Q: The target is a BrnT family toxin from Pseudomonadota, possibly a single domain of it, and the binder is a 78-residue minibinder.

Target sequence: MIITFDPAKRDRTLSERGLDFADAVEVFAGRTIDIPDERFDYGEDRVLSVGHLRNRMVIVVWTQEADARRIISMRKANDREQTRFGQRLGEG

Starting binder: MTDAERKRLLERELNRLIAEALSESESKKDRRVLRNYARLIRQATTPVNTEFVHEQGAKSVAEAIERARAARAAGIPQ

The two are predicted to dock like this:
């Protein structure tokens, strides 16, 4: 799986949140729950993938390009999201 | 039923529901979201993800149809 991203945004997210977009490959290699991002009409098909990076539930926003997933954002799941998705991702 | 058979069943059912919603909806956003669901269930590799995508996709279909019918009843373009 090929991962792409805006380097400036990757650097900012790593600095501010301690999450590296390059590590999305580890998230996608594990179990995920995938949801269309319906918050706006982005003009592209954005997806929220809920999964784990090591011991942390994270949410990765991405869009499919030809042979790559372009990472748009990555953040830690909040308490409500961890409750909603925890059993599905950890026990199944 | 095997996981593969279950996935094919759920994918077929969701695709049928999406086709129904696309026949009703003129909303650019709703149509894009529905096509995204079709892609996601096709690509899903685990039963957990397959079931979740099907569940949320079916809800999205119902909501898109409701919005389309409400707009038509009100005389409003989508």
């Amino acid at each position: 799986m090929i991962i792409t991203f805006d380097p400036a945004k990757r650097d900012r997210t790593l600095s501010e949140r301690g999450l590296d977009f390059a590590d999305a490959v580890e998230v996608f290699a594990g179990r995920t729950i995938d949801i269309p991002d319906e918050r706006f009409d982005y003009g592209e098909d954005r997806v929220l993938s809920v999964g784990h990076l090591r011991n942390r539930m994270v949410i990765v926003v991405w869009t499919q390009e030809a042979d790559a997933r372009r990472i748009i954002s990555m953040r830690k799941a909040n308490d409500r999201e961890q409750t909603r998705f925890g059993q599905r991702l950890g026990e199944g | 039923m095997t996981d593969a058979e279950r996935k094919r069943l759920l994918e077929r059912e969701l695709n049928r529901l999406i086709a129904e919603a696309l026949s009703e909806s003129e909303s650019k956003k709703d149509r894009r979201v529905l096509r995204n669901y079709a892609r996601l269930i096709r690509q899903a590799t685990t039963p957990v993800n397959t079931e979740f995508v099907h569940e949320q996709g079916a809800k999205s279909v119902a909501e898109a149809i409701e919005r389309a019918r409400a707009a038509r009843a009100a005389g409003i373009p989508q």

What is the site like?

A: It spans a largely hydrophobic target strand from I33 to P36, neighbouring V47, an acidic loop from E38 to D45, and a helix bearing R84, F85 and R88. The binder faces it with helices 2 and 3. Nothing here is measured: all structures and effects on binding are a model's predictions.

Q: What does the substitution K29N do to the binder?

A: K29, in helix 2, hydrogen-bonds to the backbone of target E38 and lies against E38, F40 and D41. Computed binding goes down sharply. Asparagine only grazes target F40 and D41, probably lacking the reach of lysine.

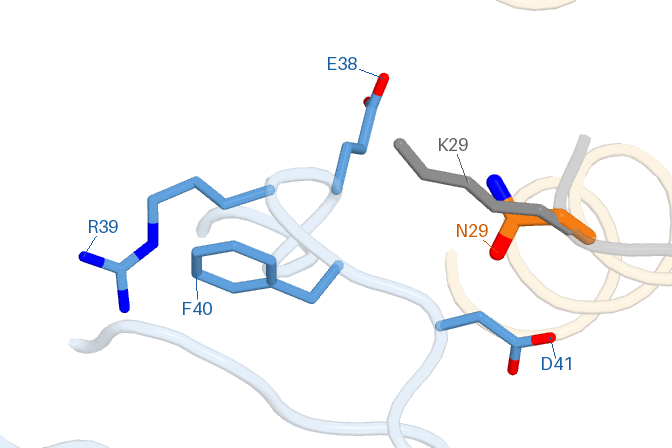
Binder K29N is shown near target E38, F40 and D41, with the old side chain gray, the new one orange and target residues blue. In every panel, a dashed line is a polar contact in that particular model; a bond that most other predictions lack is treated as absent in the text.

Q: What about F52V, in helix 3?

A: F52 sits among target I33, I35, F85 and R88. With valine, computed binding goes far down, and the model cannot place the binder reliably. The large ring likely fills a space between the target's strand and helix that valine cannot span.

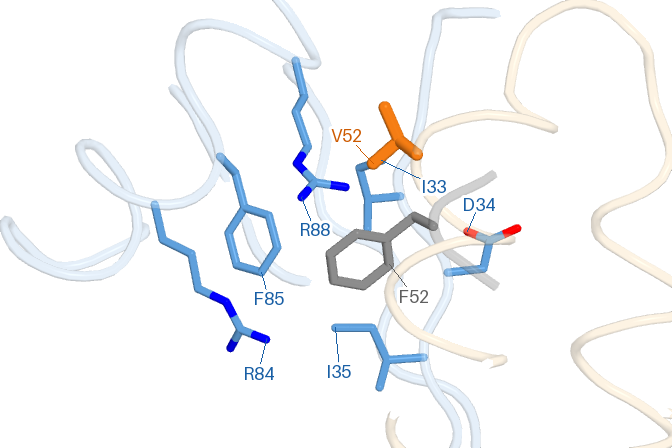
Binder F52V is overlaid on the parent's pose, among target I33, I35, F85 and R88.

Q: And its neighbour, V53G?

A: V53 only brushes target D34. Computed binding drops steeply, and no dependable docking emerges. So light a contact hardly explains this; glycine may destabilize helix 3 or remove packing within the binder.

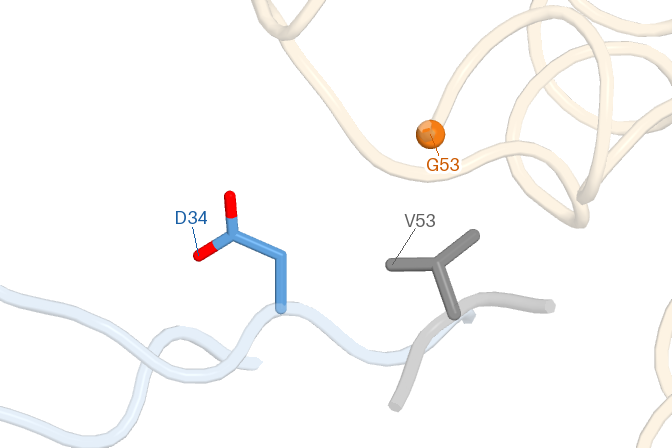
Binder V53G is shown beside target D34.

Q: How does R32H fare?

A: R32, in helix 2, forms salt bridges with target D41 and D45 and rests against G43 and E44. Computed binding goes down. Histidine just skims target D45, and binder L40 loses touch with target I35. A shorter, mostly neutral side chain presumably suits the acidic loop less well.

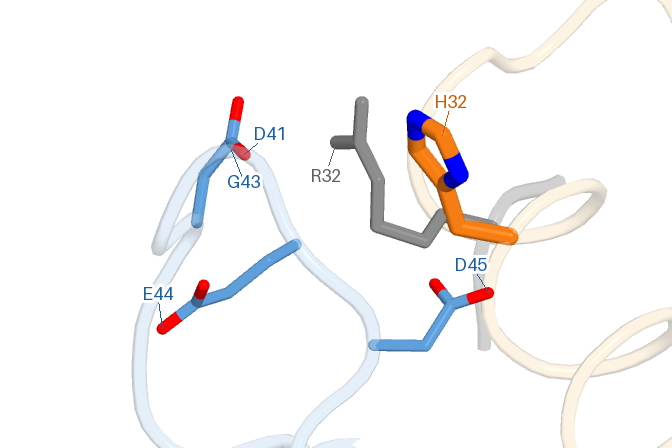
Binder R32H is shown with target D41, G43, E44 and D45.

Q: What happens with N36K?

A: N36, in helix 2, touches target P36 and D45 and hydrogen-bonds to the backbone of R46. Computed binding falls a long way, leaving the mutant without a trustworthy placement. Despite the acidic loop nearby, a long, charged lysine may fit poorly against the target's proline.

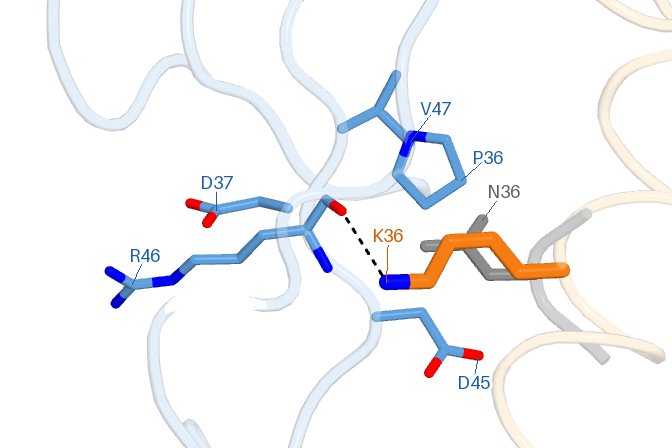
Binder N36K is shown near target P36, D45, R46 and V47.

Q: And R32N?

A: The parent sequence is still the starting one, with R32 paired to target D41 and D45. Computed binding goes down sharply. Asparagine keeps no lasting contact with the target, probably because it has neither the length nor the charge.

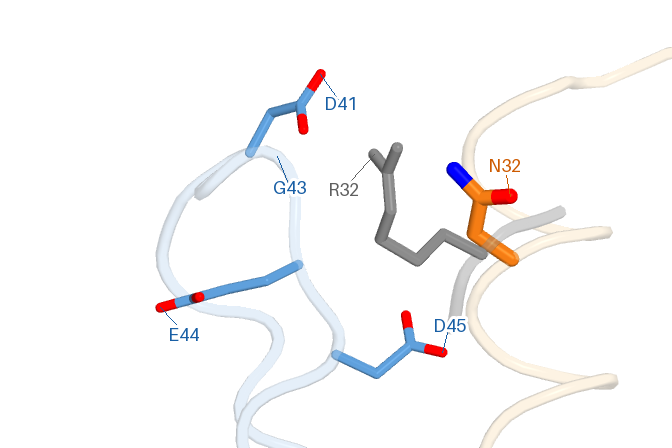
Binder R32N is shown beside target D41, G43, E44 and D45.

Q: What if K29N, N36L and E63R come together?

A: Binder K29 meets target E38, F40 and D41, binder N36 meets target P36, D45 and R46, and E63, in helix 3, has no stable partner on the target. Computed binding goes up greatly, and this mutant becomes the parent sequence.

N29 touches target D41, L36 nestles against target P36, D45 and V47, and R63 forms a salt bridge with target E38. Binder V33 and Q56 gain contact with target P36 and I35, respectively, while binder R32 loses its salt bridge to target D45 and binder L40 leaves target D34.

Leucine plausibly suits the hydrophobic patch, and arginine complements the acidic loop. Since K29N alone is harmful, the gain probably comes from one or both of the others, but neither is isolated.

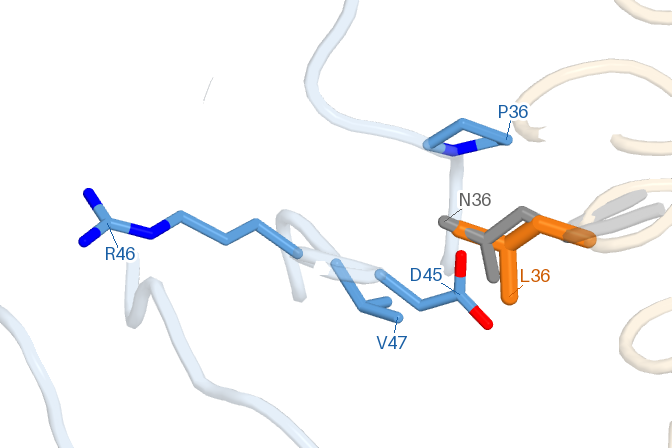
Binder N36L is shown with target P36, D45, R46 and V47.

Q: What does R32T do in this parent?

A: R32 now lies along target G43 and E44, hydrogen-bonding to the G43 backbone. Computed binding goes far down. Threonine only grazes target D45. Binder N29 and Q56 lose their contacts and Y37 its hydrogen bond to target E38, although binder L40 and N49 gain contacts on the strand. Arginine's reach may help hold the whole loop against the binder.

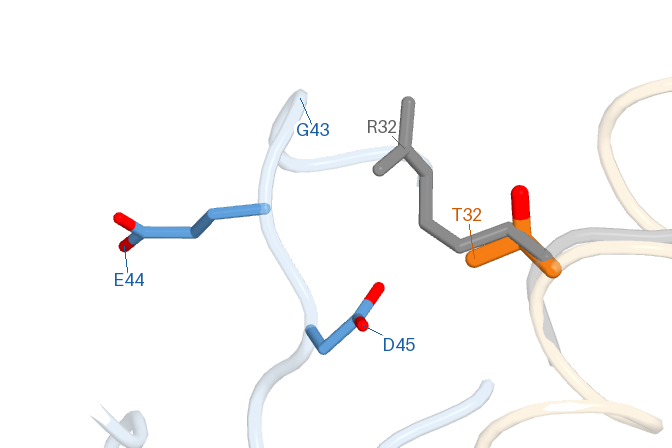
Binder R32T is shown near target G43, E44 and D45.

Q: How about R39Q, L40Y and N49S together?

A: In helix 2, R39 pairs with target D45, and L40 covers target I35, P36 and V47. In helix 3, N49 hydrogen-bonds to the side chain and backbone of target D34. Computed binding drops heavily, with no reliable arrangement of the complex. Tyrosine may crowd the strand and serine may fall short of it, but the blame cannot be divided.

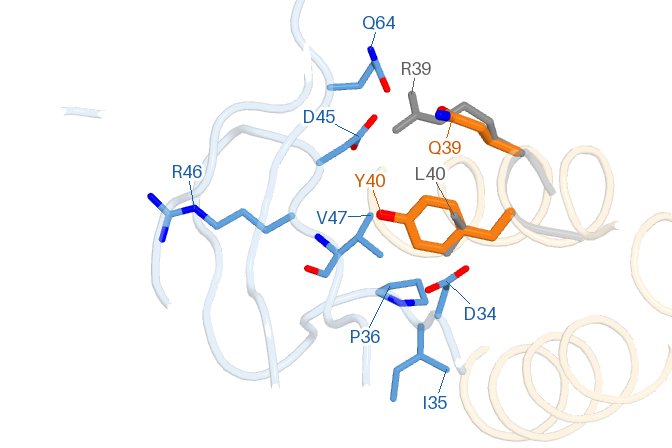
Binder L40Y and R39Q are overlaid on the parent's pose, near target I35, P36, D45 and V47.

Q: And R32H, this time in the current parent?

A: It replaces the arginine lying along target G43 and E44. Down goes computed binding, though less than with threonine. Histidine hydrogen-bonds to target D45, and binder N49 gains target T32. However, binder N29 leaves target D41, V33 leaves target P36, and Y37 loses its hydrogen bond to target E38. Histidine seems only a partial replacement at the loop.

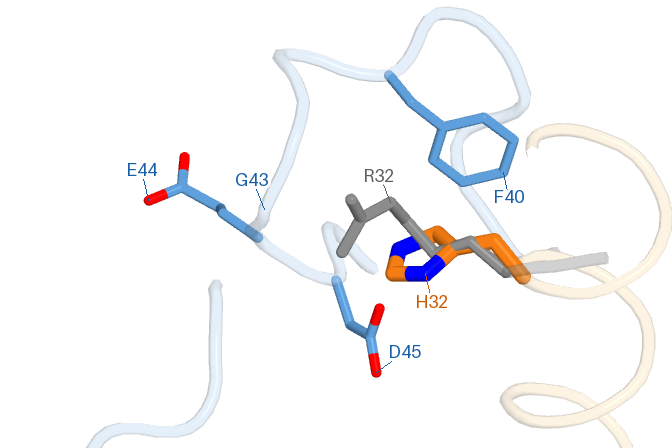
Binder R32H is shown with target F40, G43, E44 and D45.

Q: What comes of L40Y, V48K and F52D?

A: L40 covers target I35, P36 and V47; in helix 3, V48 touches target R88, and F52 sits among target I33, I35, F85 and R88. Computed binding goes down steeply, and the model settles on no convincing complex. Aspartate in a hydrophobic space, lysine beside an arginine and an oversized tyrosine could each contribute.

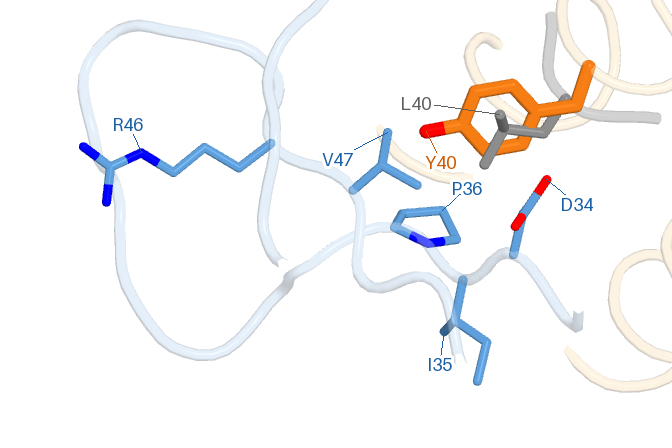
Binder L40Y is shown beside target D34, I35, P36 and V47.

Q: What does I41L do?

A: I41, in helix 2, makes no persistent contact with the target. Computed binding goes up, so the substitution joins the parent sequence. Leucine makes no such contact either, but binder Y37 now leans against target E38 and binder N49 against target I33. The effect looks indirect, perhaps through how the binder's helices fit together.

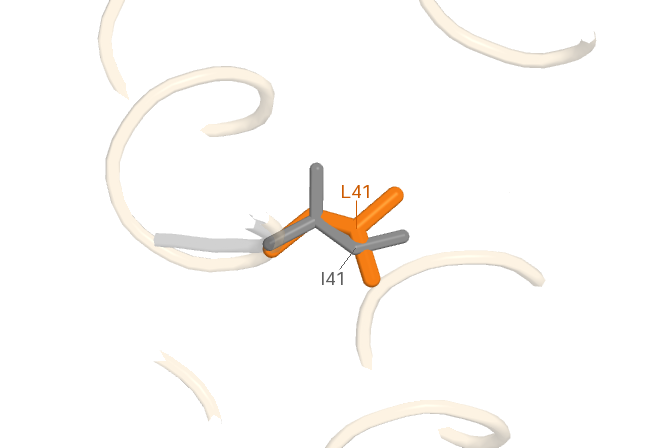
Binder I41L is shown, with no target residue close enough to draw.

Q: And R39K?

A: Binder R39 forms a salt bridge with target D45. Computed binding is essentially unchanged, and the parent sequence keeps arginine. Lysine holds no regular contact with the target, which suggests that this salt bridge contributes little.

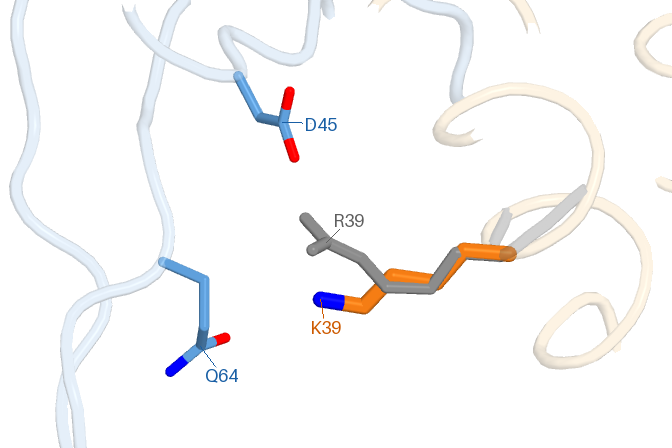
Binder R39K is shown near target D45 and Q64.

Q: What about L36A, P47N and R63K together?

A: L36 lies against target P36, D45 and V47, P47 in helix 3 has no consistent target contact, and R63 pairs with target E38. Computed binding falls sharply. Alanine retains only target P36, and neither N47 nor K63 engages the target. Binder R32 shifts from target G43 and E44 toward D37, F40 and D41, and binder N29 loses its contact. Lost packing and the lost salt bridge are plausible causes, though replacing the proline may also matter.

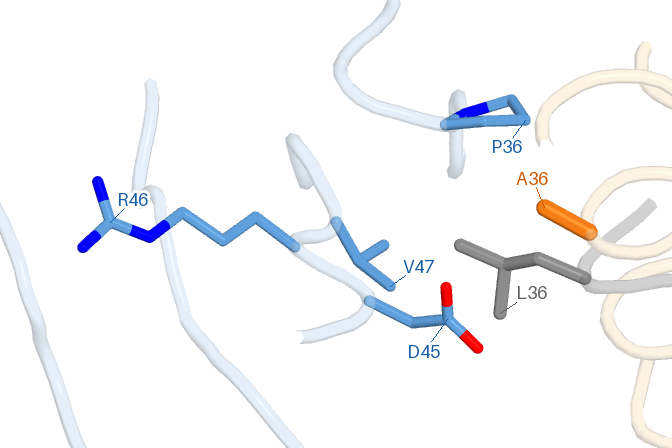
Binder L36A is shown with target P36, D45, R46 and V47.

Q: How does L40M fare?

A: L40 rests on target I35, P36 and V47. With methionine, computed binding goes down. It keeps those partners and adds target D34, while binder N49 gains a hydrogen bond to the backbone of target T32. But binder R32, V33 and L36 lose target G43, P36 and V47, respectively. The longer side chain may nudge helix 2 out of place.

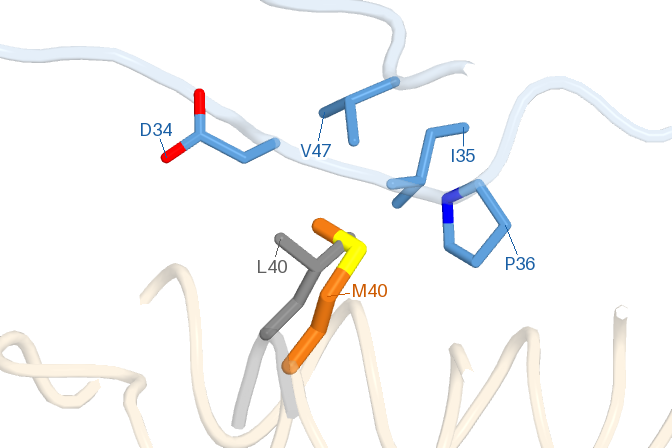
Binder L40M is shown beside target D34, I35, P36 and V47.

Q: And Y37D, V48E and E55W?

A: Y37, in helix 2, lies against target P36 and E38 and hydrogen-bonds to the latter. V48 touches target R31 and R88, and E55, in helix 3, forms a salt bridge with target R88. Computed binding goes far down, and the binder's placement becomes uncertain. Aspartate may repel target E38, and tryptophan cannot keep the salt bridge, but their separate effects are unknown.

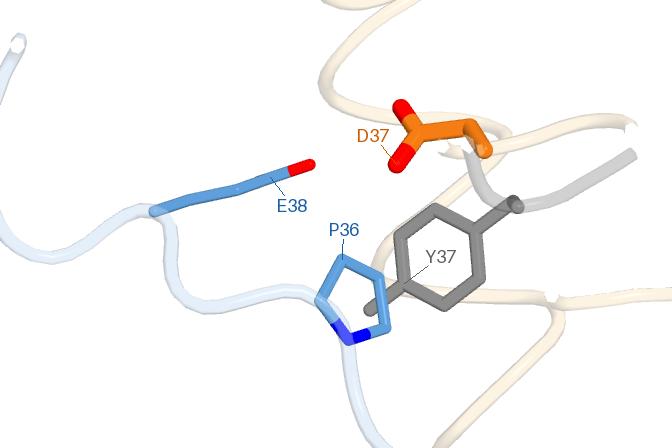
Binder Y37D is shown near target P36 and E38.

Q: Which design comes out best overall?

A: The one carrying K29N, N36L, I41L and E63R. Its computed binding is far above that of the start, and its interface is confidently predicted.

Final binder: MTDAERKRLLERELNRLIAEALSESESKNDRRVLRLYARLLRQATTPVNTEFVHEQGAKSVARAIERARAARAAGIPQ

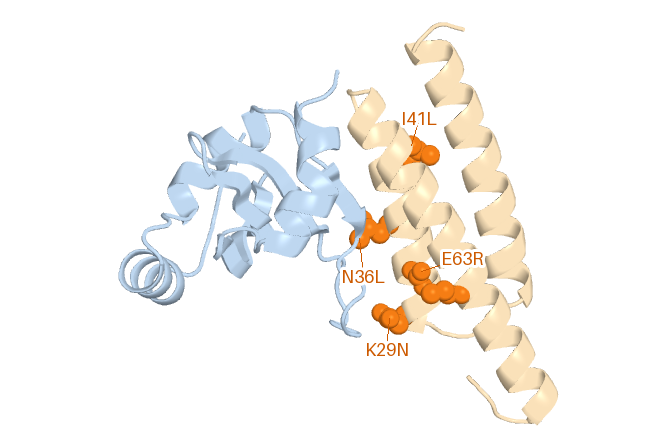
The whole final complex shows the target in pale blue and the binder in pale orange, with side chains changed from the start as orange spheres.

Q: So what does this target want from a binder?

A: The predictions favor a closely fitted hydrophobic centre: binder L36 and L40 over target P36 and V47, and binder F52 between the target's strand and helix. Leucine at binder position 41 appears to help indirectly.

At the acidic loop, they favor a long, positive arginine at binder position 32, where every replacement lowers computed binding. The best design also points Y37 and R63 at target E38, N49 at target D34, and V48 and E55 at target R88, though these positions change only in combinations. Binder position 39 tolerates lysine.

The predictions argue against shortening binder R32 or F52, putting glycine at 53 or lysine at 36, making K29N on its own, and replacing L40 with methionine or possibly tyrosine. A substitution is best judged across the whole interface, because a contact gained in one place can cost others nearby.